# Substitutions in a nanobody against DinB

The target is the damage-inducible protein DinB from Chloroflexota.

Target sequence: MERMINRDGLMALYSYNAYANGLLLDTVEKLTEEQFSRRCSPSHGSVRSLLLHMLECEAFFLAQCQGQRFELEVASLPALADIRRQWRQLAEEQQGWITSLTHAGLTRQVRLELRGQELVFAVWELLLQAVVHSVHHRGELSVVCTGLGYPLPTMDIILHFIKQRGQSWPFD

Starting nanobody, numbered sequentially along the chain: QVQLQESGGGLVQPGGSLRLSCAASGSFLINSDLGWYRQPPGKQREWVATITPNERTKYADSVKGRFAISRDNAKNTVYLQMNDLKPEDTAVYYCNAARIFRESWGQGTQVTVSS

This is the structural model for those sequences.
Amino acid sequence: MERMINRDGLMALYSYNAYANGLLLDTVEKLTEEQFSRRCSPSHGSVRSLLLHMLECEAFFLAQCQGQRFELEVASLPALADIRRQWRQLAEEQQGWITSLTHAGLTRQVRLELRGQELVFAVWELLLQAVVHSVHHRGELSVVCTGLGYPLPTMDIILHFIKQRGQSWPFD
Amino acid sequence: QVQLQESGGGLVQPGGSLRLSCAASGSFLINSDLGWYRQPPGKQREWVATITPNERTKYADSVKGRFAISRDNAKNTVYLQMNDLKPEDTAVYYCNAARIFRESWGQGTQVTVSS
Repeated sequence: MERMINRDGLMALYSYNAYANGLLLDTVEKLTEEQFSRRCSPSHGSVRSLLLHMLECEAFFLAQCQGQRFELEVASLPALADIRRQWRQLAEEQQGWITSLTHAGLTRQVRLELRGQELVFAVWELLLQAVVHSVHHRGELSVVCTGLGYPLPTMDIILHFIKQRGQSWPFD
Repeated sequence: QVQLQESGGGLVQPGGSLRLSCAASGSFLINSDLGWYRQPPGKQREWVATITPNERTKYADSVKGRFAISRDNAKNTVYLQMNDLKPEDTAVYYCNAARIFRESWGQGTQVTVSS
């Protein structure tokens, strides 16, 4: 018996990912350009660099799943508006593509070359990796943005589910 | 896709200096680990230096104290300052940009250290 995440589960995770990235970007928009470029991310230098890392990883894993060449169109020092625009487009592509997947599509094997080594993953594993990776870095950005004076809002996934249902959060 | 082009190689006497540049086009370098590698005549390519997105640097033991890697993200360029050059530094030097699951390499620039 194989352990896997089905299409509906991935759709829930990707819907949340777009929601959470939106909240993140709304907070980041409050930063000055100096704060956006400041070396305050231990992993990637700046908030700008860390956002680009997250965007690039999400785009890369989708392209690998689709058997497409990975390409990210950006300036050498992208503005937040460019990052937001590309991420919005990517979120639409992610959700549209996942909606079309069958069980066979989710279990299809993908070959990746990583540092000269060929590795093989199922489509569902790579799709899961992309959003889990973004959760990890949103956690880092929460710490970084708090240190800059702009804490992230509550990003619990259950809050997203409640809002999708048109319900109020009882602790507001 | 990022495309990398090295420049600044040439012939230099022992003890001299050269500054290599590597300019990128087609994509940004800000999120990449950037590095320099070299291939001496008749030998395999070897690592020289790396600089991370947060500007932490590492060097091969053979070049520590003589070489300095730096980056200019606004110009989309990585540099290698090479001082106190020795005949054994003779090689084709390649720049490298590594992101999570992709590497890009330049075409190389020849450095020759000879009397």

Every structure and binding outcome described here comes from computational prediction rather than measurement.

## Phe28→Ile/Glu55→Leu

Problem: The starting nanobody is the first baseline, and it stays so until a candidate improves on it. How does it fare with aliphatic side chains at position 28 in CDR1 and position 55 in CDR2?

Solution: The pair is predicted to be deleterious. In the baseline, Phe28 rests against target Leu52, Leu72 and Val74, and Glu55 forms a salt bridge with target Arg39. Leucine cannot make that bridge, but the candidate has no reliable modelled pose, and neither substitution can be blamed alone.

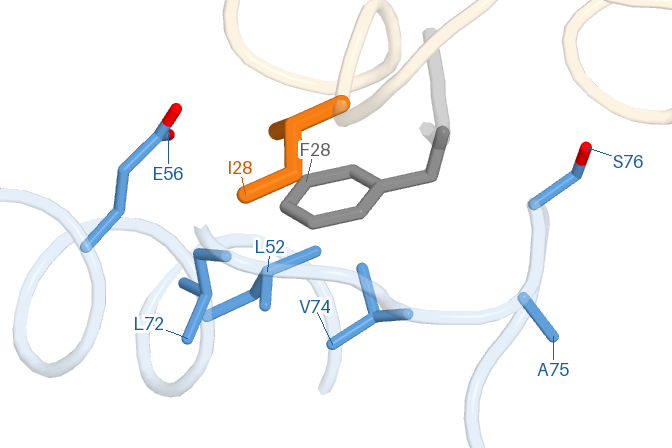
Binder Phe28→Ile, with the old side chain gray, the new one orange, and target residues including Leu52, Leu72 and Val74 blue. Here and below, any dashes link polar atoms that lie close in one sampled model; a bond that most other predictions lack is treated as absent in the text.

## Asn31→Val/Phe101→Val

Problem: What does valine do at both position 31 in CDR1 and position 101 in CDR3?

Solution: Predicted affinity falls. Baseline Asn31 lies against target Leu52 and His53, while Phe101 meets target Phe60, Phe61 and Leu114. Valine may be too short for that hydrophobic patch, though the candidate's placement is too uncertain to tell.

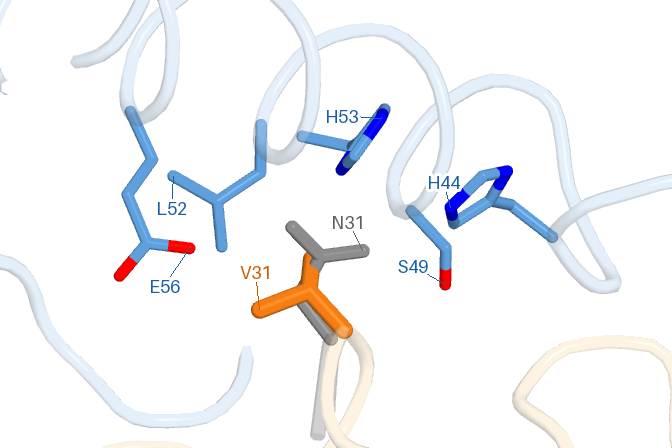
Binder Asn31→Val near target Ser49, Leu52, His53 and Glu56.

## Glu55→Asp/Phe101→Leu

Problem: These substitutions preserve charge and hydrophobicity, respectively. What is their joint effect?

Solution: The calculation disfavors them. Aspartate shortens the acid that pairs with target Arg39, and leucine removes the ring beside target Phe60 and Phe61. Either could matter, and no dependable complex emerges to distinguish them.

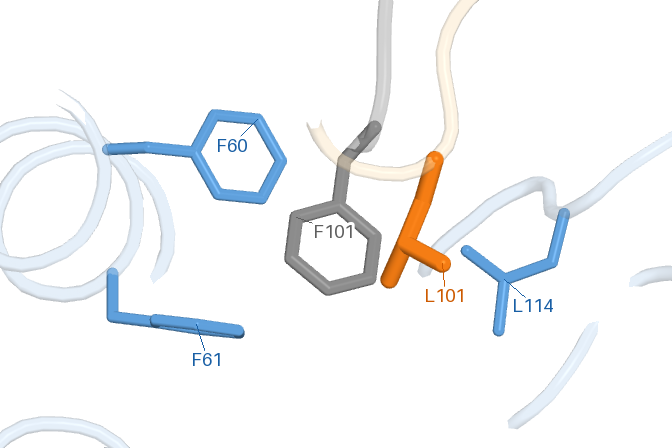
Binder Phe101→Leu with target Phe60, Phe61 and Leu114.

## Ser27→Phe

Problem: What happens when a small CDR1 serine becomes a large aromatic residue?

Solution: The substitution is predicted to be harmful. Ser27 only grazes target Leu72 and Val74. A ring might seem suited to these hydrophobic neighbors, but the nanobody can no longer be placed with confidence, so the cause is unclear.

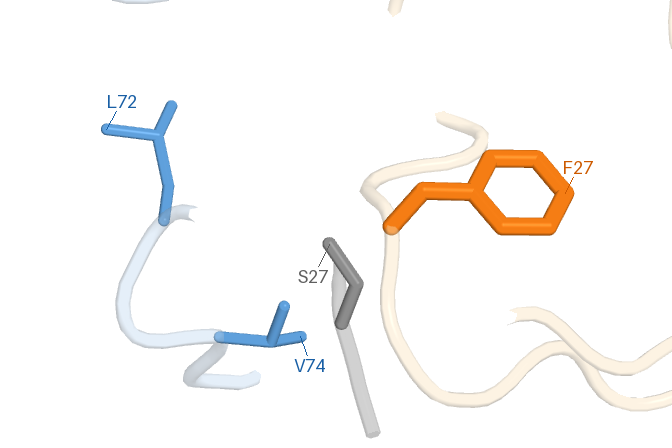
Binder Ser27→Phe beside target Leu72 and Val74.

## Ile30→Pro/Phe101→Tyr

Problem: How does a proline in CDR1 combine with a tyrosine in CDR3?

Solution: Predicted affinity drops, and the pose becomes uncertain. Baseline Ile30 brushes target Arg48, Ser49, Leu52 and Leu77. Proline could distort its loop, or the tyrosine hydroxyl could sit poorly among the hydrophobic partners of binder Phe101.

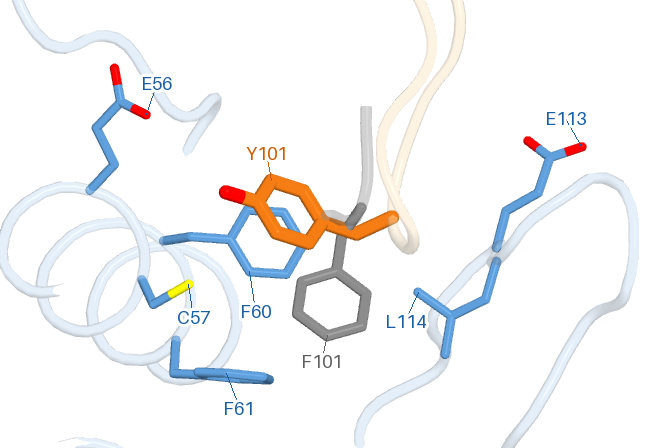
Binder Phe101→Tyr near target Cys57, Phe60, Phe61 and Leu114.

## Arg102→Leu

Problem: What follows from trading a charged CDR3 residue for a hydrophobic one?

Solution: The trade is predicted to be neutral and is not kept. Arg102 leans on target Phe60 and hydrogen-bonds to the backbone of target Phe70. Leucine gives up both interactions and packs against Phe70 instead, apparently an even exchange.

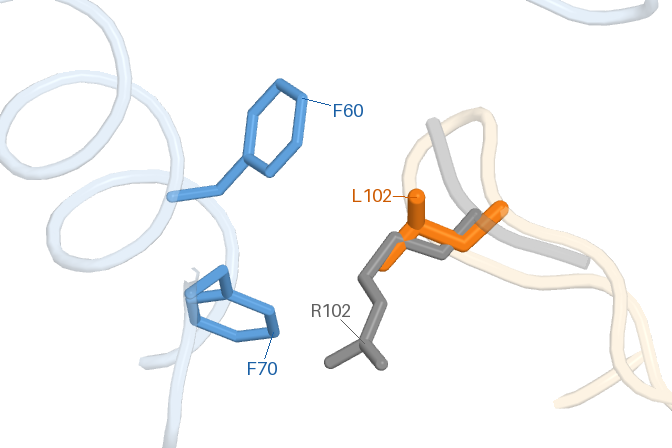
Binder Arg102→Leu with target Phe60 and Phe70.

## Gly26→Leu/Phe101→Tyr

Problem: How does tyrosine at 101 fare alongside leucine in place of a CDR1 glycine?

Solution: This candidate is predicted to be deleterious and yields no trustworthy pose. Gly26 makes only glancing contact with target Leu72. Both candidates carrying Tyr101 lose ground, which casts suspicion on the hydroxyl without isolating its effect.

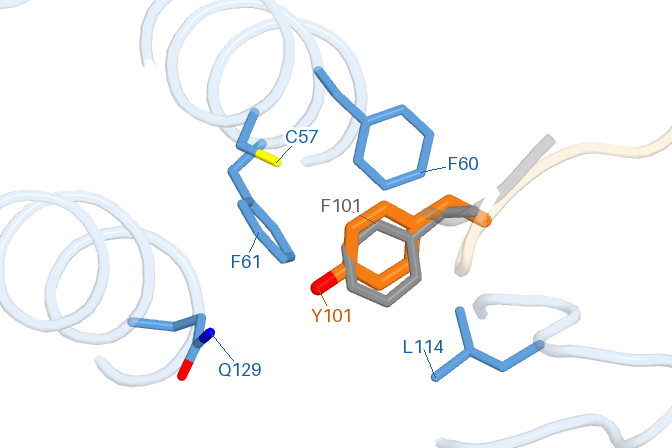
Binder Phe101→Tyr near target Phe60, Phe61, Leu114 and Gln129.

## Phe28→Val/Phe101→Ala

Problem: What if phenylalanines in CDR1 and CDR3 both become small aliphatic residues?

Solution: Predicted affinity falls. The nanobody loses the rings that touch two hydrophobic target patches, one around Leu72 and one around Phe60. Its new contacts cannot be determined, nor can each substitution's share of the loss.

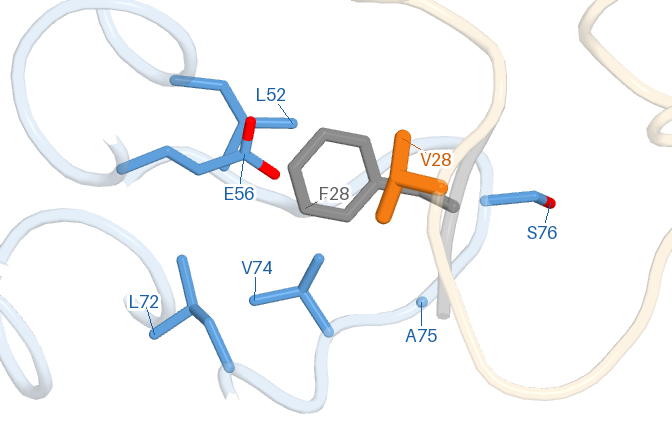
Binder Phe28→Val near target Leu52, Leu72 and Val74.

## Ser27→Met/Arg99→Lys

Problem: What comes of a longer side chain at 27 together with a different positive residue at 99 in CDR3?

Solution: The pair is predicted to be harmless but brings no advantage, so the baseline stands. Met27 only skims target Val74. Lys99 keeps the salt bridge that arginine makes with target Glu56, though not the packing against it. Elsewhere, binder Phe28 gains contact with target Glu56 and Pro78, while binder Asn31 loses its packing on target His53. Preserving the charge pair may be why lysine is tolerated.

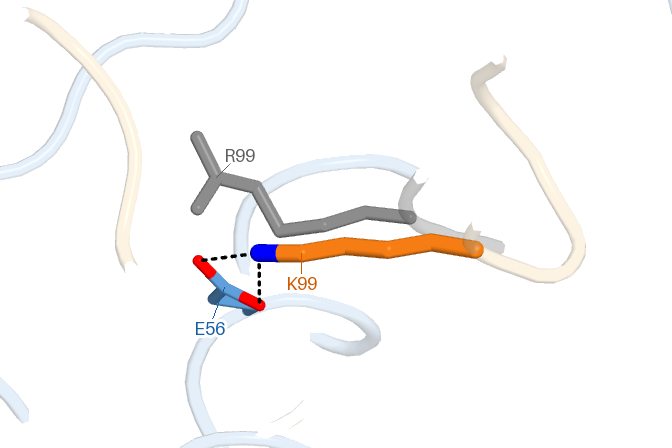
Binder Arg99→Lys with target Glu56.

## Phe28→Val

Problem: What does valine at 28 do when binder Phe101 stays in place?

Solution: It is predicted to be harmful by itself. Valine may be a poor stand-in for the ring against target Leu52, Leu72 and Val74, but there is no credible pose in which to check this.

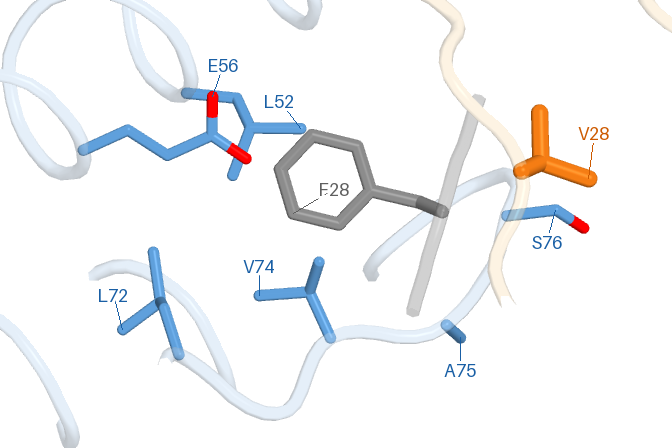
Binder Phe28→Val with target Leu52, Leu72, Val74 and Ser76.

## Phe28→Leu

Problem: Leucine is closer to phenylalanine in size. How does it perform at 28?

Solution: The calculation disfavors it too. Hydrophobic character alone seems insufficient to replace the ring beside target Leu52, Leu72 and Val74. Where the leucine would sit remains unresolved.

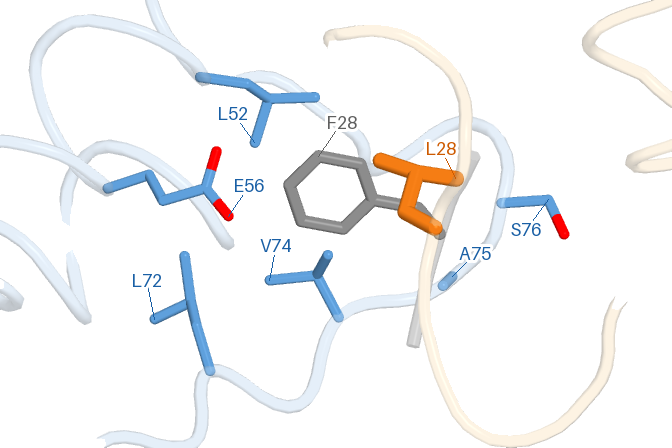
Binder Phe28→Leu near target Leu52, Leu72 and Val74.

## Phe28→His/Glu55→Gln

Problem: What is the effect of a polar ring at 28 and an uncharged amide at 55?

Solution: Predicted affinity falls. Histidine offers less hydrophobic surface to the patch around target Leu72, and glutamine cannot form a salt bridge with target Arg39. The modelled complex is too doubtful to show whether either accounts for the loss.

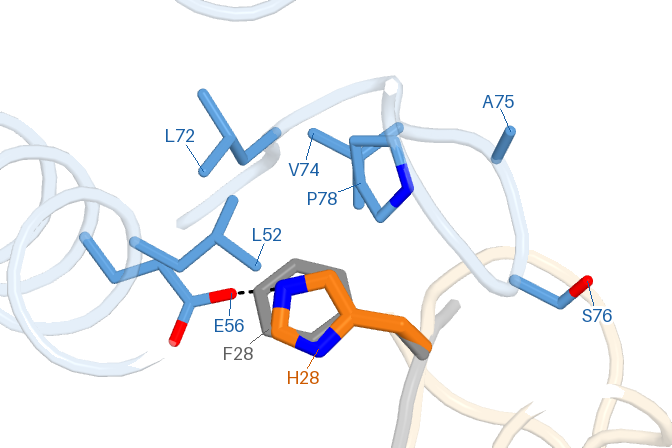
Binder Phe28→His near target Leu52, Leu72, Val74 and Pro78.

## Phe28→Ser

Problem: What happens with a small polar side chain at 28?

Solution: Serine is predicted to be beneficial, and this candidate becomes the baseline. In place of the ring's contacts with target Leu52, Leu72 and Val74, Ser28 sits against target Ser76 and hydrogen-bonds to its backbone. The rest of the interface adjusts: binder Phe101 gains target Phe70 and loses target Phe61, while binder Asn31 and Arg99 stop packing against target His53 and Glu56, respectively.

The likely advantage is that a hydroxyl can engage the backbone of this target loop. The side chains of valine, leucine and isoleucine give up the ring without offering such a bond.

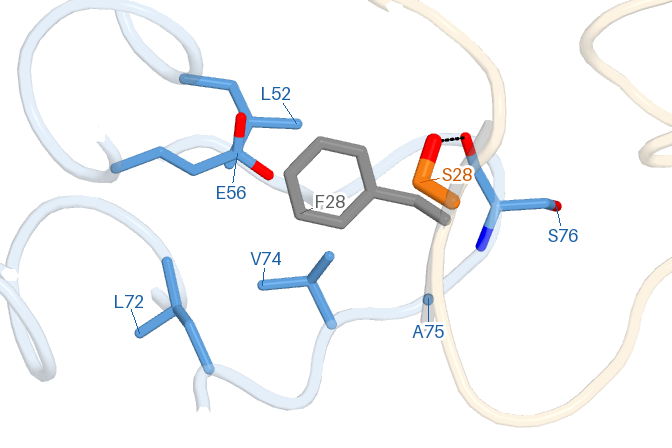
Binder Phe28→Ser with target Leu52, Leu72, Val74 and Ser76.

## Glu55→Asp

Problem: With Ser28 in the baseline, what does shortening the CDR2 acid do?

Solution: It is predicted to be neutral, and glutamate stays. Asp55 retains the salt bridge with target Arg39, and binder Ile30 picks up contact with target Leu52. The long, flexible arginine can probably reach either acid. This points toward Leu101 as the trouble in Glu55→Asp/Phe101→Leu, although that candidate has a different baseline.

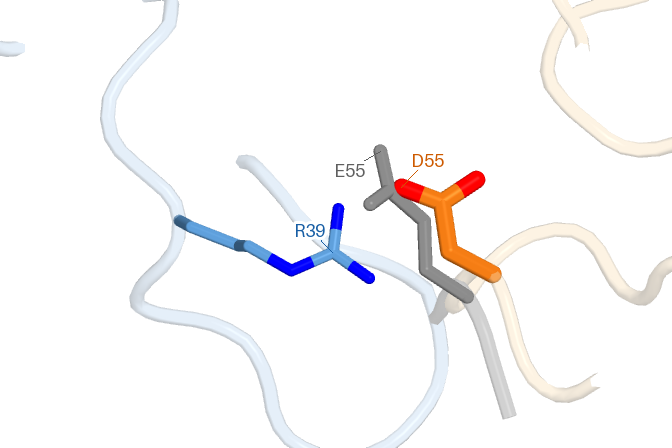
Binder Glu55→Asp with target Arg39.

## Gly26→Asn/Arg102→Leu

Problem: How does leucine at 102 fare on this baseline, accompanied by asparagine at 26?

Solution: Predicted affinity rises, and both substitutions are carried forward. Arg102 now only grazes target Phe70, whereas Leu102 packs against both Phe60 and Phe70. Position 26 stays peripheral, with glycine brushing target Glu73 and asparagine brushing Leu72, Glu73 and Val74. Binder Phe101 moves from target Phe70 to Phe61 and Leu114, and binder Ile30 gains target Leu52.

Leucine suits aromatic neighbors, and unlike in the earlier neutral exchange, arginine has no hydrogen bond to give up. That may explain the gain, but a contribution from Asn26 cannot be excluded.

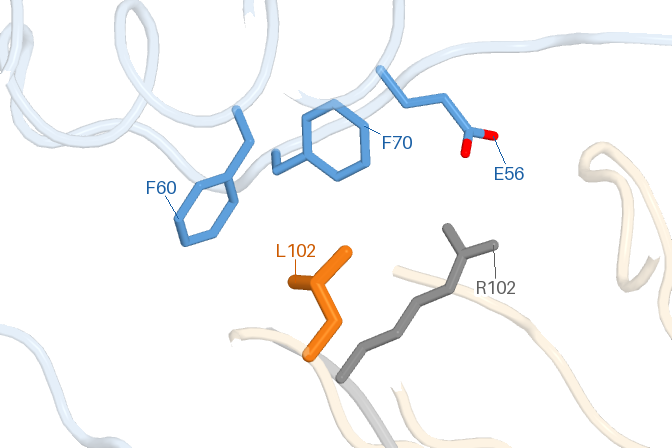
Binder Arg102→Leu with target Glu56, Phe60 and Phe70.

## Asn31→Thr

Problem: What follows from replacing the CDR1 amide at 31 with threonine?

Solution: The substitution is predicted to be helpful and joins the baseline. Asn31 at this stage touches target Ser49 and hydrogen-bonds to its backbone. Thr31 instead lies against target Leu52, His53 and Glu56 and hydrogen-bonds to Glu56. Its methyl and hydroxyl groups seem to match a helix face that is partly hydrophobic and partly polar. Binder Pro53 and Arg99 also regain packing against target His44 and Glu56, respectively.

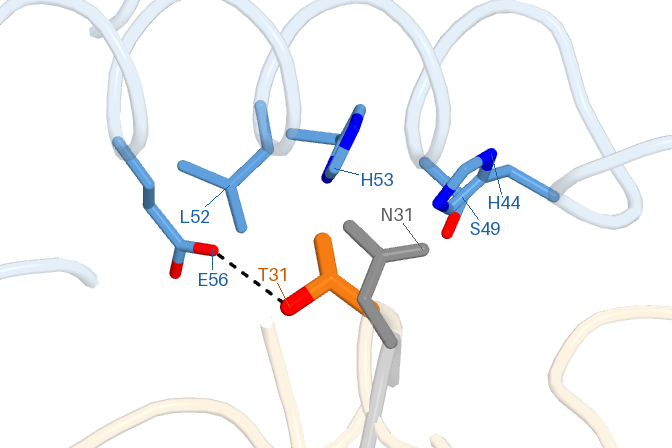
Binder Asn31→Thr with target Ser49, Leu52, His53 and Glu56.

## Thr52→Lys/Arg56→Asp

Problem: In the binder's CDR2, one substitution adds a positive charge and the other reverses one. What do they do together?

Solution: The calculation favors the pair, and both enter the baseline. Neither position touches the target consistently, before or after. The one new interaction is a hydrogen bond from the backbone of binder Asn54 to target Arg39. The substitutions may settle the loop between them, but direct contacts do not explain the gain or show which one matters.

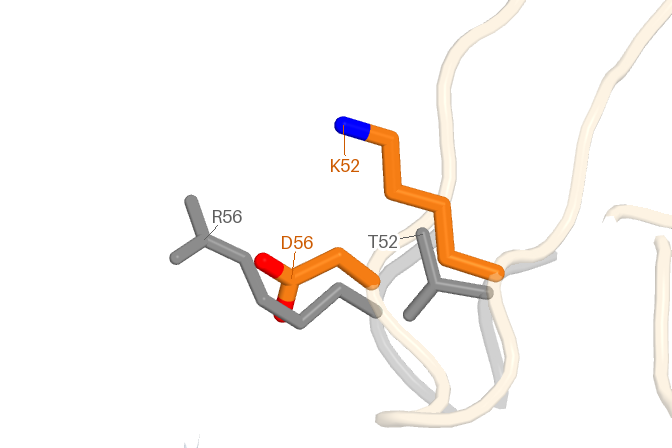
Binder Thr52→Lys/Arg56→Asp, with no target residue near enough to be drawn.

## Thr31→Asn

Problem: With CDR2 altered, what happens if position 31 returns to asparagine?

Solution: Predicted affinity falls sharply, and threonine stays. Asn31 still hydrogen-bonds to target Glu56 and touches target His53, but it lacks threonine's packing against Leu52 and Glu56. Binder Arg99 and Ile100 also stop packing against target Glu56. Since the hydrogen bond survives, threonine's value probably lies in the close fit around it.

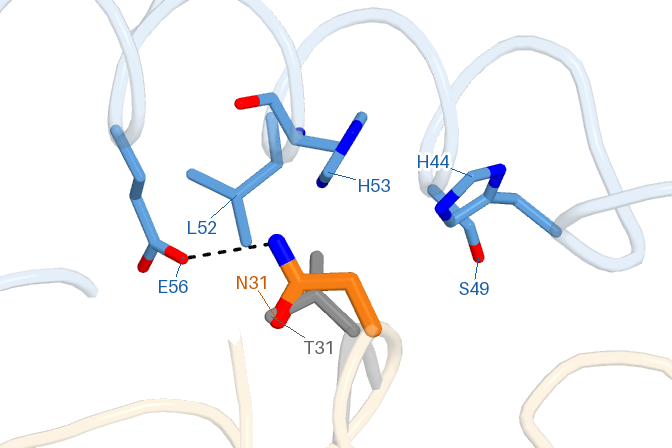
Binder Thr31→Asn with target Ser49, Leu52, His53 and Glu56.

## Gly26→Asn/Phe28→Ser/Asn31→Thr/Thr52→Lys/Arg56→Asp/Arg102→Leu

The best design overall carries these six substitutions. The calculation favors it over the starting nanobody by a large margin and models its interface with confidence.

Final sequence: QVQLQESGGGLVQPGGSLRLSCAASNSSLITSDLGWYRQPPGKQREWVATIKPNEDTKYADSVKGRFAISRDNAKNTVYLQMNDLKPEDTAVYYCNAARIFLESWGQGTQVTVSS

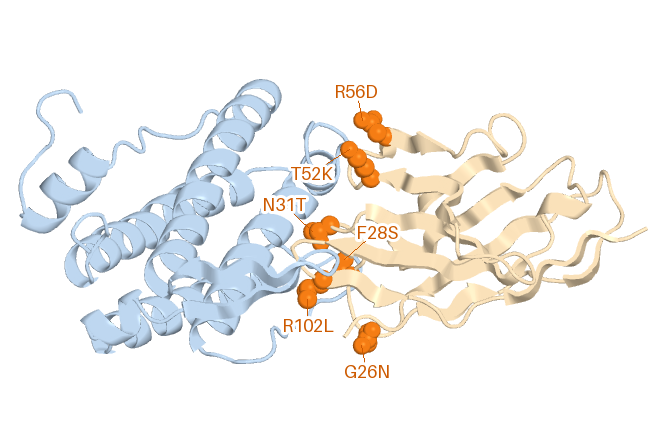
The whole final complex, with the target pale blue, the binder pale orange, and the side chains that differ from the start as orange spheres.

The predictions favor a binder that fits closely along the target helix running from Arg48 to Phe61. In CDR1, Ile30 packs against target Arg48, Ser49 and Leu52, and threonine is clearly preferred to asparagine at 31, where it both packs against and hydrogen-bonds to target Glu56. A positive residue at 99 pairs with the same glutamate. The next CDR3 positions call for hydrophobic side chains: Ile100, Phe101 and Leu102 together cover target Cys57, Phe60, Phe61, Phe70, Leu112 and Leu114.

At the target loops around Ser76 and Arg39, the predictions favor polar partners. Binder Ser28 hydrogen-bonds to the backbone of target Ser76, Asn54 bonds with target Arg39 and Pro42, and either acid at 55 forms the salt bridge with Arg39. Binder Lys52 and Asp56 are favored as a pair, apparently indirectly.

The predictions argue against valine or leucine at 28 and phenylalanine at 27. Every candidate that replaces Phe101, removes the charge at 55 or puts proline at 30 is also disfavored, although each carries a second substitution, so those cautions are less certain.